Design review: a minibinder against the methyltransferase RsmD

The site on 16S rRNA (guanine(966)-N(2))-methyltransferase RsmD from Bacillota posed a problem of mixed chemistry. It consisted largely of loops, with acidic and basic side chains close to small hydrophobic groups. A 70-residue minibinder had to cover the nonpolar parts without leaving polar groups buried and unpaired.

Target sequence: MRVITGTARGRRLTTREGSETRPTPERVKEAIFSIIQFQVEGRRVLDAFAGSGQLGIEALSRGAAYADFLDSSKESVNVIQKNLEATGLAQRAAVHQTDALLFLQRKAIPYDLCFLDPPYRTGLLQQALPLCAAVMNPGGVIFCEHPDDETMPDCAGDFVKNRTYRYGKIMVTTFVHKDVSK

Starting binder: MRRLTLDMKARGKNARIARGAFRNMRRAIRYRFRKGASEEEIEEAFEEYADFYEKLATPDASVTMSLRFD

This is the structural model for those sequences.
């Protein structure tokens, strides 16, 4: 997999070893960043179930000011760090081996973009979404990747479901603040 | 009605990213201020952002941010 656009465009990203890793298809990543293409620069990003870090790294490459990467797996944390070094983006990033639900309960500078891409059908997305909404700036966007058989709520705190996009069996649902829905 | 002024100067490498970050921060802080956040709450939020972005600007750039209540 590769960085699509920005300062690290064309750089290769390492994935976890083994067949259990299922990276977001490049087509879906391209679609996510097409939705926000003029809204990435200067933003603070959370990649909450980061895996290889491809979503957060793409955001940094496109001019995001900073990204936090969360994963509970030591193997994933090592891969994310390697990819940040290989792309030259490490100084605008932090990698945390942590439970995302615990991390989201800490007080921190709010985020402008959040990617929620947990393992499917675990209930993690439904638990993480309201916690994520609580740490978002009002002008921010939450991206939820989910299978077509998982229903997303209509709202999470002050954030409301905006649109759902379909890419085969992969769905992407966006959430935006009820008072700033542009 | 209460007023809030946020200013920033950025030079060198990453100045474009820093200016983008400032615009996003200003929008967020102005929203909270308009919705009734106290001056103290706004100062705390501003200081967290400023510390963060000043650390990101070194060593090849300078970023200075300031906050003033009118």
């Amino acid at each position: 997999m590769r960085v699509i656009t920005g300062t690290a465009r064309g750089r290769r990203l390492t994935t976890r070893e083994g067949s259990e890793t299922r990276p977001t298809p490049e087509r879906v990543k391209e679609a996510i960043f097409s939705i926000i293409q003029f809204q990435v620069e200067g933003r603070r990003v959370l990649d909450a179930f980061a895996g290889s870090g491809q979503l957060g790294i793409e955001a940094l490459s496109r001019g995001a000011a900073y990204a936090d990467f969360l994963d509970s797996s030591k193997e994933s944390v090592n891969v994310i760090q390697k990819n940040l070094e290989a792309t030259g983006l490490a100084q605008r990033a932090a990698v945390h081996q942590t439970d995302a639900l615990l991390f989201l309960q800490r007080k921190a500078i709010p985020y402008d973009l959040c990617f929620l891409d947990p393992p499917y059908r675990t209930g993690l997305l439904q638990q993480a979404l309201p916690l994520c909404a609580a740490v978002m700036n009002p002008g921010g966007v939450i991206f939820c990747e989910h299978p077509d058989d998982e229903t997303m709520p209509d709202c999470a705190g002050d954030f409301v479901k905006n649109r759902t996009y379909r890419y085969g069996k992969i769905m992407v649902t966006t959430f935006v603040h009820k008072d700033v829905s542009k | 009605m209460r007023r809030l002024t946020l200013d920033m100067k950025a030079r060198g490498k990453n100045a474009r990213i820093a200016r983008g970050a400032f615009r996003n921060m200003r929008r967020a802080i102005r929203y909270r201020f308009r919705k009734g956040a106290s001056e103290e709450e706004i100062e705390e939020a501003f200081e967290e952002y400023a510390d963060f972005y000043e650390k990101l600007a070194t060593p090849d750039a300078s970023v200075t941010m300031s906050l003033r209540f009118d």

All structures were modelled, and every effect on binding is a computed judgement of the interface, not a measurement.

The starting binder lay against the target with both helices. Along helix 1, R16 formed a salt bridge with target E41, I17 touched target A65 and R92, and A21 and N24 met the target loop around G42. Farther along, A28 reached target N137 and Y31 hydrogen-bonded to target D179. On helix 2, E48, Y49, F52, Y53 and L56 together covered target R44, A65, Y66, R92 and I109. Each design was made from the current lead, initially this starting binder, and compared with it. Edited residues always belong to the binder.

Design 1. With I17->K, predicted binding was weaker. The isoleucine on helix 1 had rested against target A65 and R92, whereas the lysine variant could not be placed reliably on the target. A positive charge beside an arginine, in place of a branched hydrocarbon, was a plausible cause.

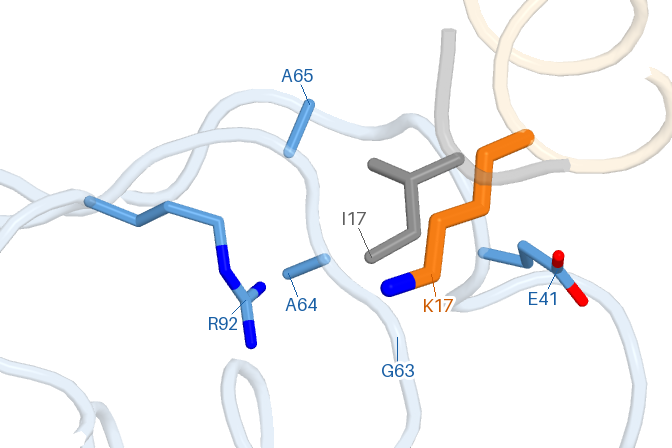
I17->K is shown with target E41, G63, A65 and R92, with the old side chain in gray, the new one in orange and target residues in blue. These views use one predicted model apiece and draw its polar contacts as dashes; the text goes by what most predictions agree on, which may be fewer bonds.

Design 2. M8->L/F22->L/S62->T ranked about level with the current lead and was not kept. These positions, on strand 1, helix 1 and strand 2 respectively, made no lasting contact with the target before or after. Elsewhere, I17 picked up target G63 while A28 lost target N137.

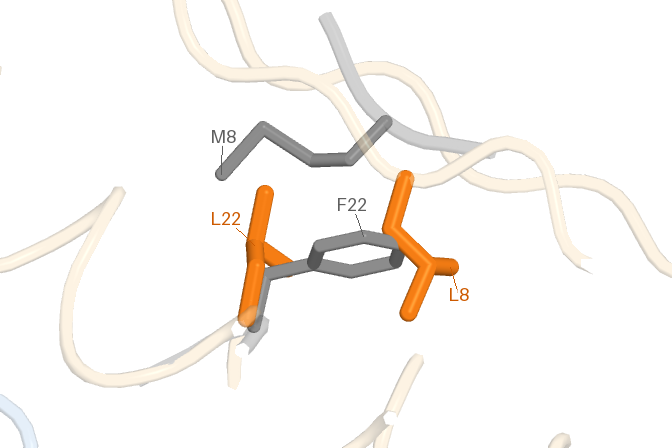
M8->L and F22->L are shown, with no target residue near enough to draw.

Design 3. G20->N/A28->V/E47->R/S62->T was predicted to bind more tightly and became the current lead. On helix 1, G20 had only grazed target E41 and G42, but N20 lay against E41 and hydrogen-bonded to it, as suits an amide beside a carboxylate. V28 met target N137 with more hydrocarbon than alanine had offered, while R47 and T62 stayed off the interface. Binder N24 gained a hydrogen bond to target D112, and R16, I17 and A21 each lost some packing. The edits at 20 and 28 were the likeliest contributors, though neither was tested alone.

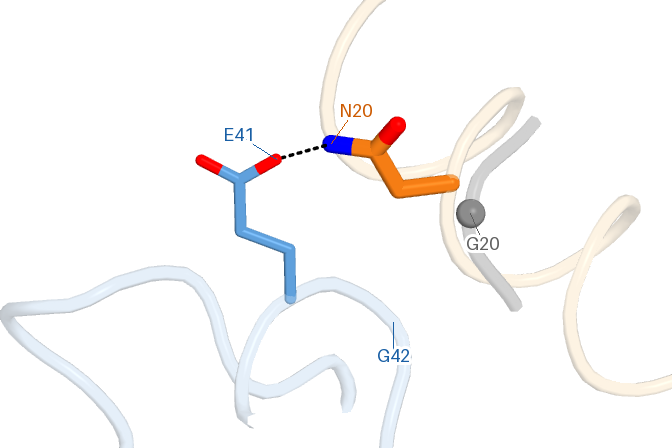
G20->N is shown with target E41 and G42.

Design 4. V28->S ranked far worse. The valine had sat against target N137, and with serine the model found no dependable binding arrangement. Since alanine had also served here, the position probably needed nonpolar character more than bulk. Serine's poor helix propensity may have added to the cost.

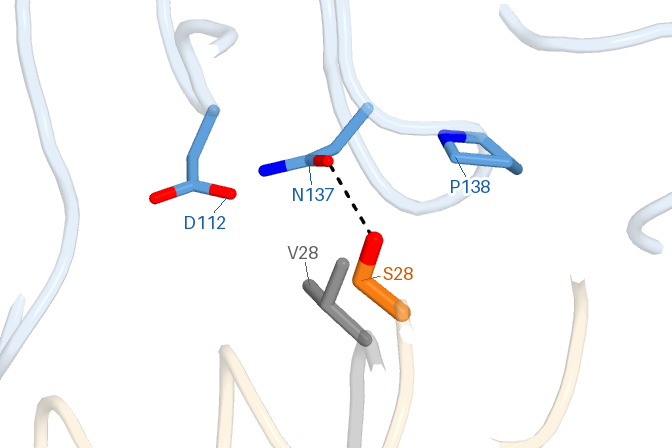
V28->S is shown with target D112, N137 and P138.

Design 5. Predicted binding was stronger with N24->R/R32->Y/P59->K, and all three edits were carried forward. On helix 1, R24 gave up the asparagine's hydrogen bond to target D112 and bonded instead to the backbone of target Q39 and E41. It also lay along target G42 and R43, despite sharing the latter's charge. Y32 set a ring against target P138, where the arginine had made no lasting contact, and K59 remained clear of the target in its loop. Arginine suits exposed backbone carbonyls and aromatic rings suit proline, so either could have supplied the gain.

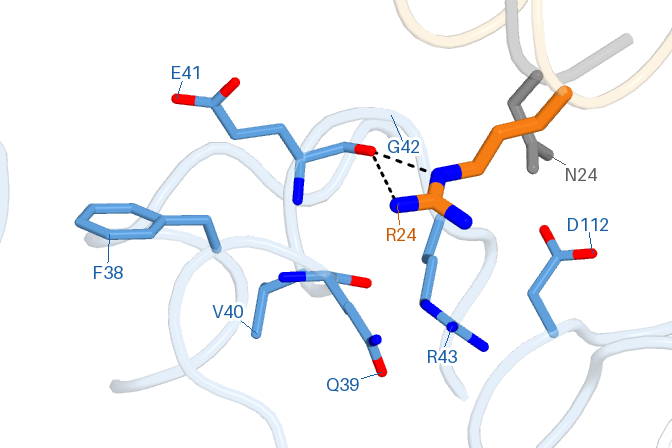
N24->R is shown with target Q39, E41, G42, R43 and D112.

Design 6. A21->R/R24->N/Y31->N/L56->T was predicted to bind much more weakly, and its placement became uncertain. The edits removed R24's backbone bonds, Y31's ring against target P138 and L56's contact with target Y66. They also put a long, charged side chain where A21 had just brushed target G42 and A65. Asparagine at 24 had served in earlier leads, so that reversion alone seemed an unlikely explanation.

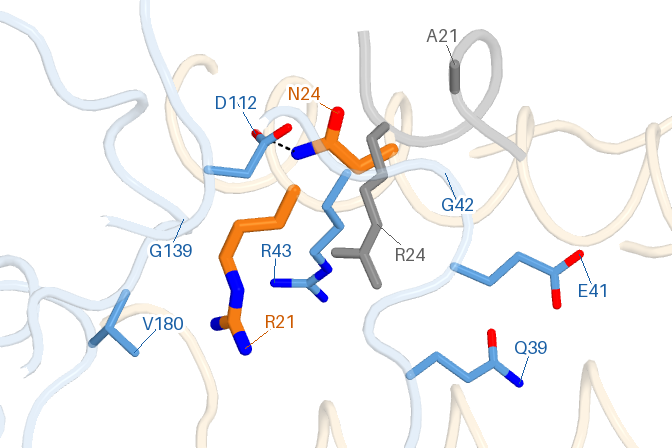
R24->N and A21->R are shown with target Q39, E41, G42, R43 and D112.

Design 7. R16->V/A21->F/Y32->N/F52->L ranked far below the current lead. No trustworthy complex emerged, so the new contacts were unknown. Valine could not replace R16's salt bridge to target E41, and aromatic rings were taken from target P138 at position 32 and from target Y66 and I109 at position 52. Phenylalanine at 21 may also have crowded the target loop.

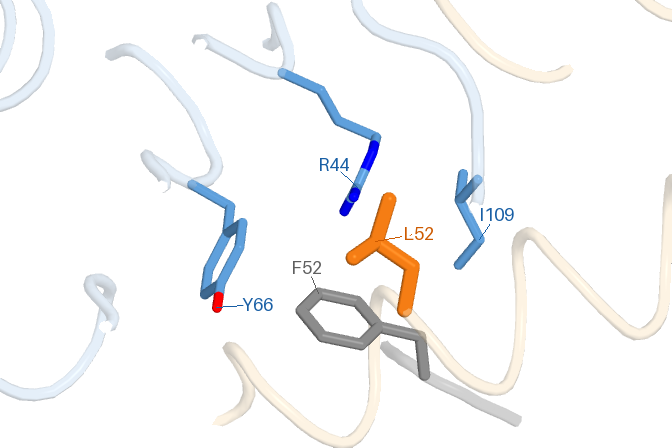
F52->L is shown with target R44, Y66 and I109, with the variant laid onto the earlier design's pose.

Design 8. For R16->L/Y31->W/E48->S, predicted binding was much weaker. L16 lost the salt bridge to target E41. W31 still covered target P138 and reached H177, but lacked the tyrosine's hydrogen bond to target D179, and binder K35 lost its salt bridge to that same aspartate. On helix 2, S48 scarcely reached target I109. Losing polar partners at both ends of helix 1 plausibly outweighed the larger ring.

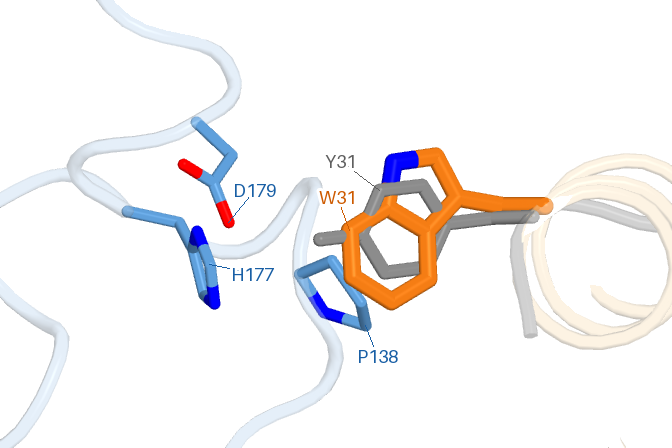
Y31->W is shown with target P138, H177 and D179.

Design 9. E48->Y/Y53->A/L56->F, all on helix 2, ranked much worse and left the binder without a well-defined position. E48 had lain against target I109, Y53 against target R44 and A65, and L56 against target Y66. Adding two rings while removing another probably spoiled the fit of this face, though no single edit could be blamed.

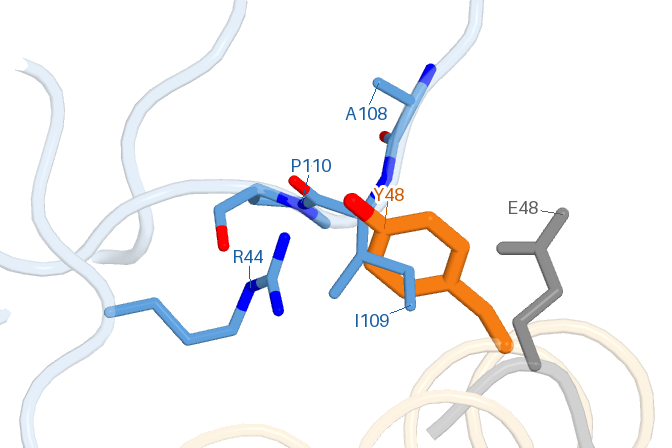
E48->Y is shown with target R44, A108, I109 and P110, with the variant laid onto the earlier design's pose.

Design 10. M1->R/I17->Y/E54->L was predicted to bind far more weakly. Y17 hydrogen-bonded to target R92 and touched G63, but gave up the isoleucine's contact with target A65, which binder Y53 also lost. Positions 1 and 54 stayed away from the target. Poorer coverage of A65 may have mattered, but the contacts did not explain so large a drop.

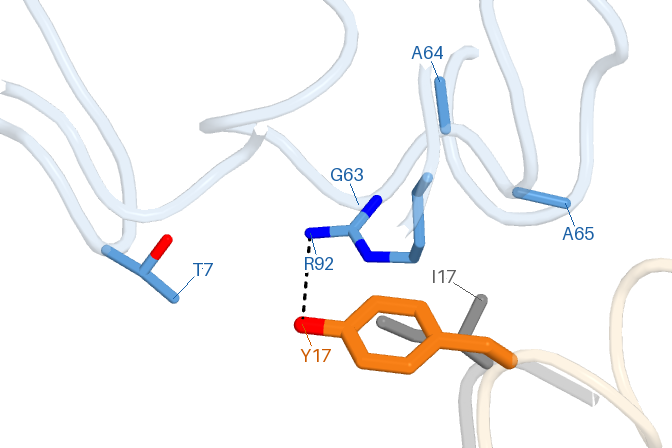
I17->Y is shown with target G63, A64, A65 and R92.

Design 11. Predicted binding fell sharply with I17->V/A21->H/R24->Y/V28->Q, and no reliable complex was obtained. Along helix 1, the edits shortened the side chain on target A65 and R92, enlarged the one near target G42 and removed the arginine that bonded to the loop backbone. Glutamine at 28 was consistent with a penalty for polarity beside target N137, though it was not isolated.

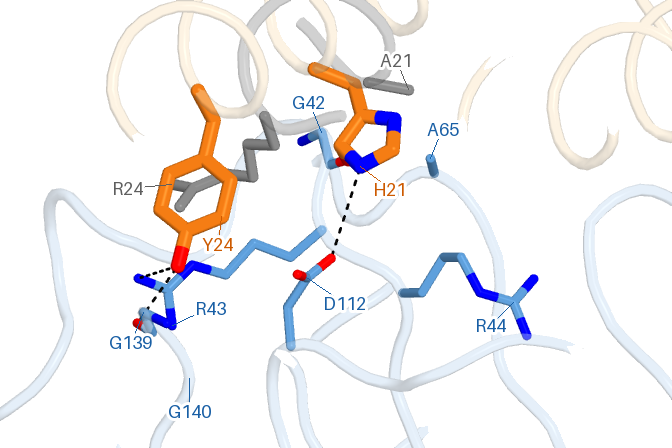
R24->Y and A21->H are shown with target G42, R43, R44, A65 and D112.

Design 12. R24->Q/Y31->Q/L56->F ranked far worse, with no settled position on the target. Glutamine can form hydrogen bonds, but it lacked both arginine's reach toward the backbone of target Q39 and E41 and tyrosine's flat face for target P138. A bulkier residue against target Y66 could also have contributed.

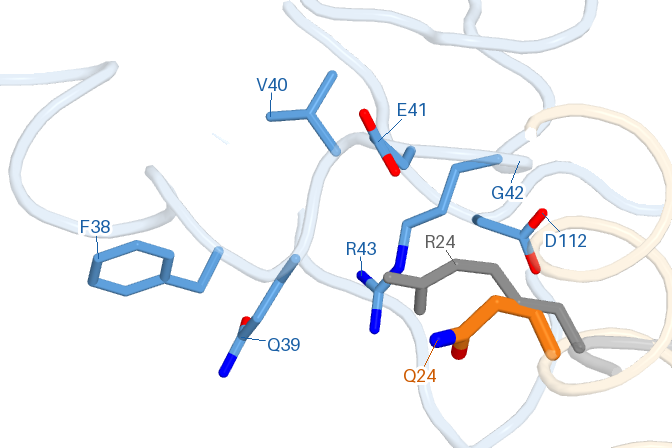
R24->Q is shown with target Q39, E41, G42, R43 and D112.

Design 13. N20->Q/K35->R/Y53->F left predicted binding essentially unchanged, and the current lead stood. Q20 still lay against target E41, and R35 preserved the salt bridge to target D179. F53 lost the tyrosine's contacts with target R44 and A65, but binder F52 picked up target R44, L56 reached target R92 and V28 reached target P138. These gains may have compensated.

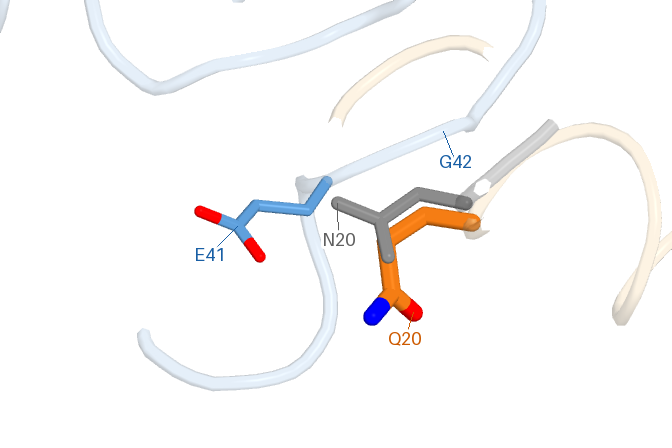
N20->Q is shown with target E41 and G42.

Design 14. With Y31->N/K35->R/Y53->M, predicted binding was far weaker and the placement doubtful. Asparagine at 31 was probably too short to cover target P138 and bond to D179, while methionine removed the ring beside target R44 and A65. Arginine at 35 had been tolerated in design 13, which pointed toward the two lost tyrosines.

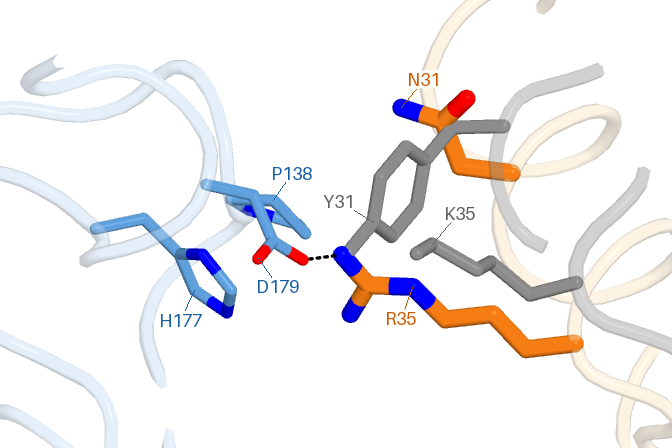
Y31->N and K35->R are shown with target P138, H177 and D179.

Design 15. Y31->F/E48->Q/F52->L ranked much worse. F31 still touched target P138 and D179 but had no hydroxyl for the hydrogen bond. Q48 stayed against target I109, while L52 kept target Y66 and traded I109 for R44. Binder K55 gained a hydrogen bond to target Y66, and Y53 lost target A65. The missing hydroxyl and thinner coverage of I109 were both credible causes.

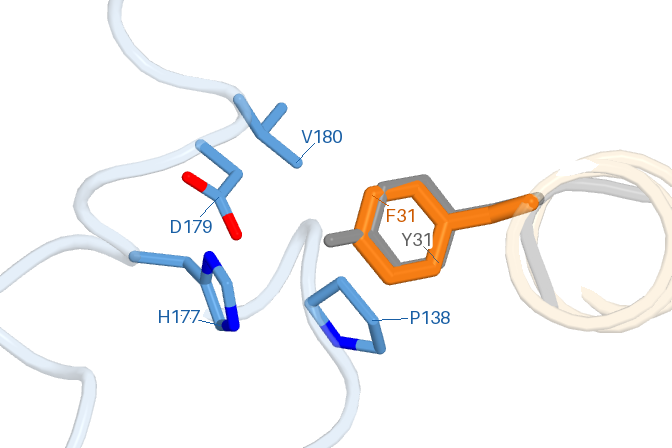
Y31->F is shown with target P138, H177, D179 and V180.

Design 16. E48->R/Y49->F/F52->W was predicted to bind much more weakly and gave no dependable complex. All three original residues had touched target I109. The edits reversed the charge at 48, removed the hydroxyl through which Y49 bonded to target N137, and enlarged the ring at 52, which may not have fitted between target Y66 and I109.

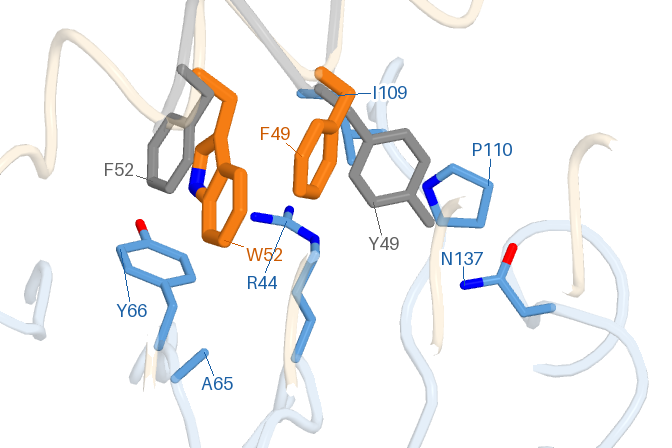
F52->W and Y49->F are shown with target R44, Y66, I109 and N137.

Design 17. E48->A ranked worse. Alanine hardly reached target I109, against which the glutamate had rested, and binder Y53 lost target A65. This single edit suggested that glutamate's length was useful. Length alone may not have sufficed, since the designs carrying glutamine, arginine or tyrosine here also ranked worse, albeit with other edits.

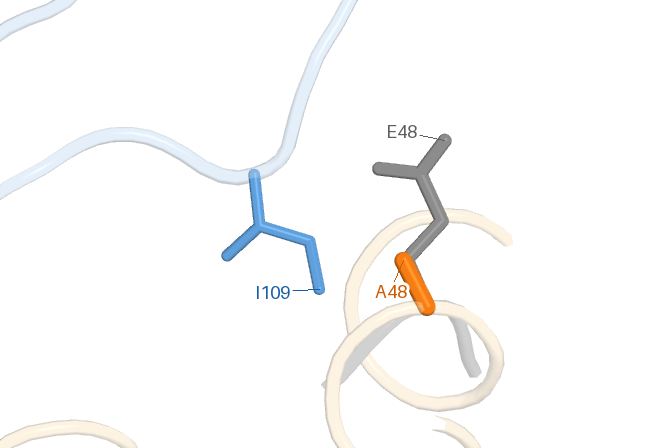
E48->A is shown with target I109.

Design 18. A18->Y was predicted to bind more tightly and became the current lead. The alanine on helix 1 had made no lasting target contact, and the tyrosine only skimmed target Q91 and R92. The gain belonged to this edit, but such light contact did not fully explain it. The ring may have extended the interface edge or steadied the binder.

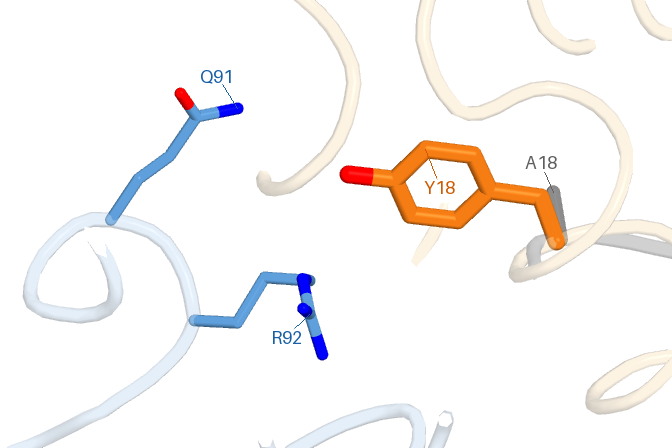
A18->Y is shown with target Q91 and R92.

Design 18 was the best overall, with a confidently modelled interface and much stronger predicted binding than the start. It carried A18->Y/G20->N/N24->R/A28->V/R32->Y/E47->R/P59->K/S62->T. Its model also showed a salt bridge from binder E44 to target K107 and a hydrogen bond from binder D60 to target Q91.

Final binder: MRRLTLDMKARGKNARIYRNAFRRMRRVIRYYFRKGASEEEIEEAFREYADFYEKLATKDATVTMSLRFD

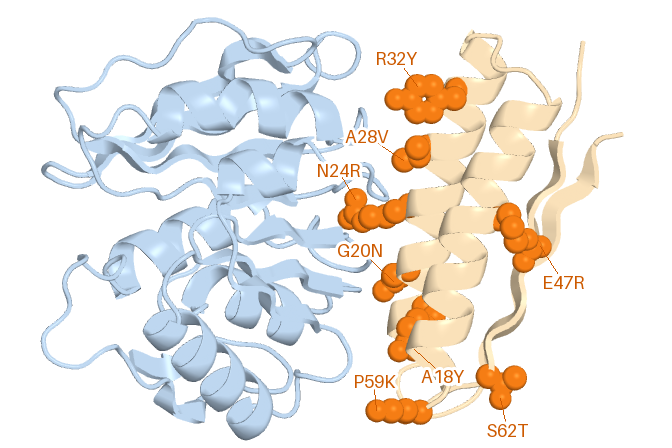
The whole final complex is shown with the target in pale blue, the binder in pale orange and the side chains that differ from the start as orange spheres.

On helix 1, the predictions favored polar partners at both ends and nonpolar contacts along the way. The target loop around E41 was served by R16 for its charge, an amide at 20 and R24 for its backbone. Target P138 and D179 were served by tyrosines at 31 and 32 and a basic residue at 35. Every design that replaced Y31 ranked far worse, though always with other edits. Single edits supported isoleucine over lysine at 17, valine over serine at 28, and tyrosine over alanine at 18.

On helix 2, the predictions favored keeping E48, Y49, F52 and L56 over target I109 and Y66, including Y49's hydrogen bond to target N137, with an aromatic residue at 53. They argued against positive charge at 17, polarity at 28 and truncation at 48. Less certainly, because the edits came in groups, they also argued against bulk at 21, resizing 52 or 56, and removing the tyrosine hydroxyls at 31 and 49.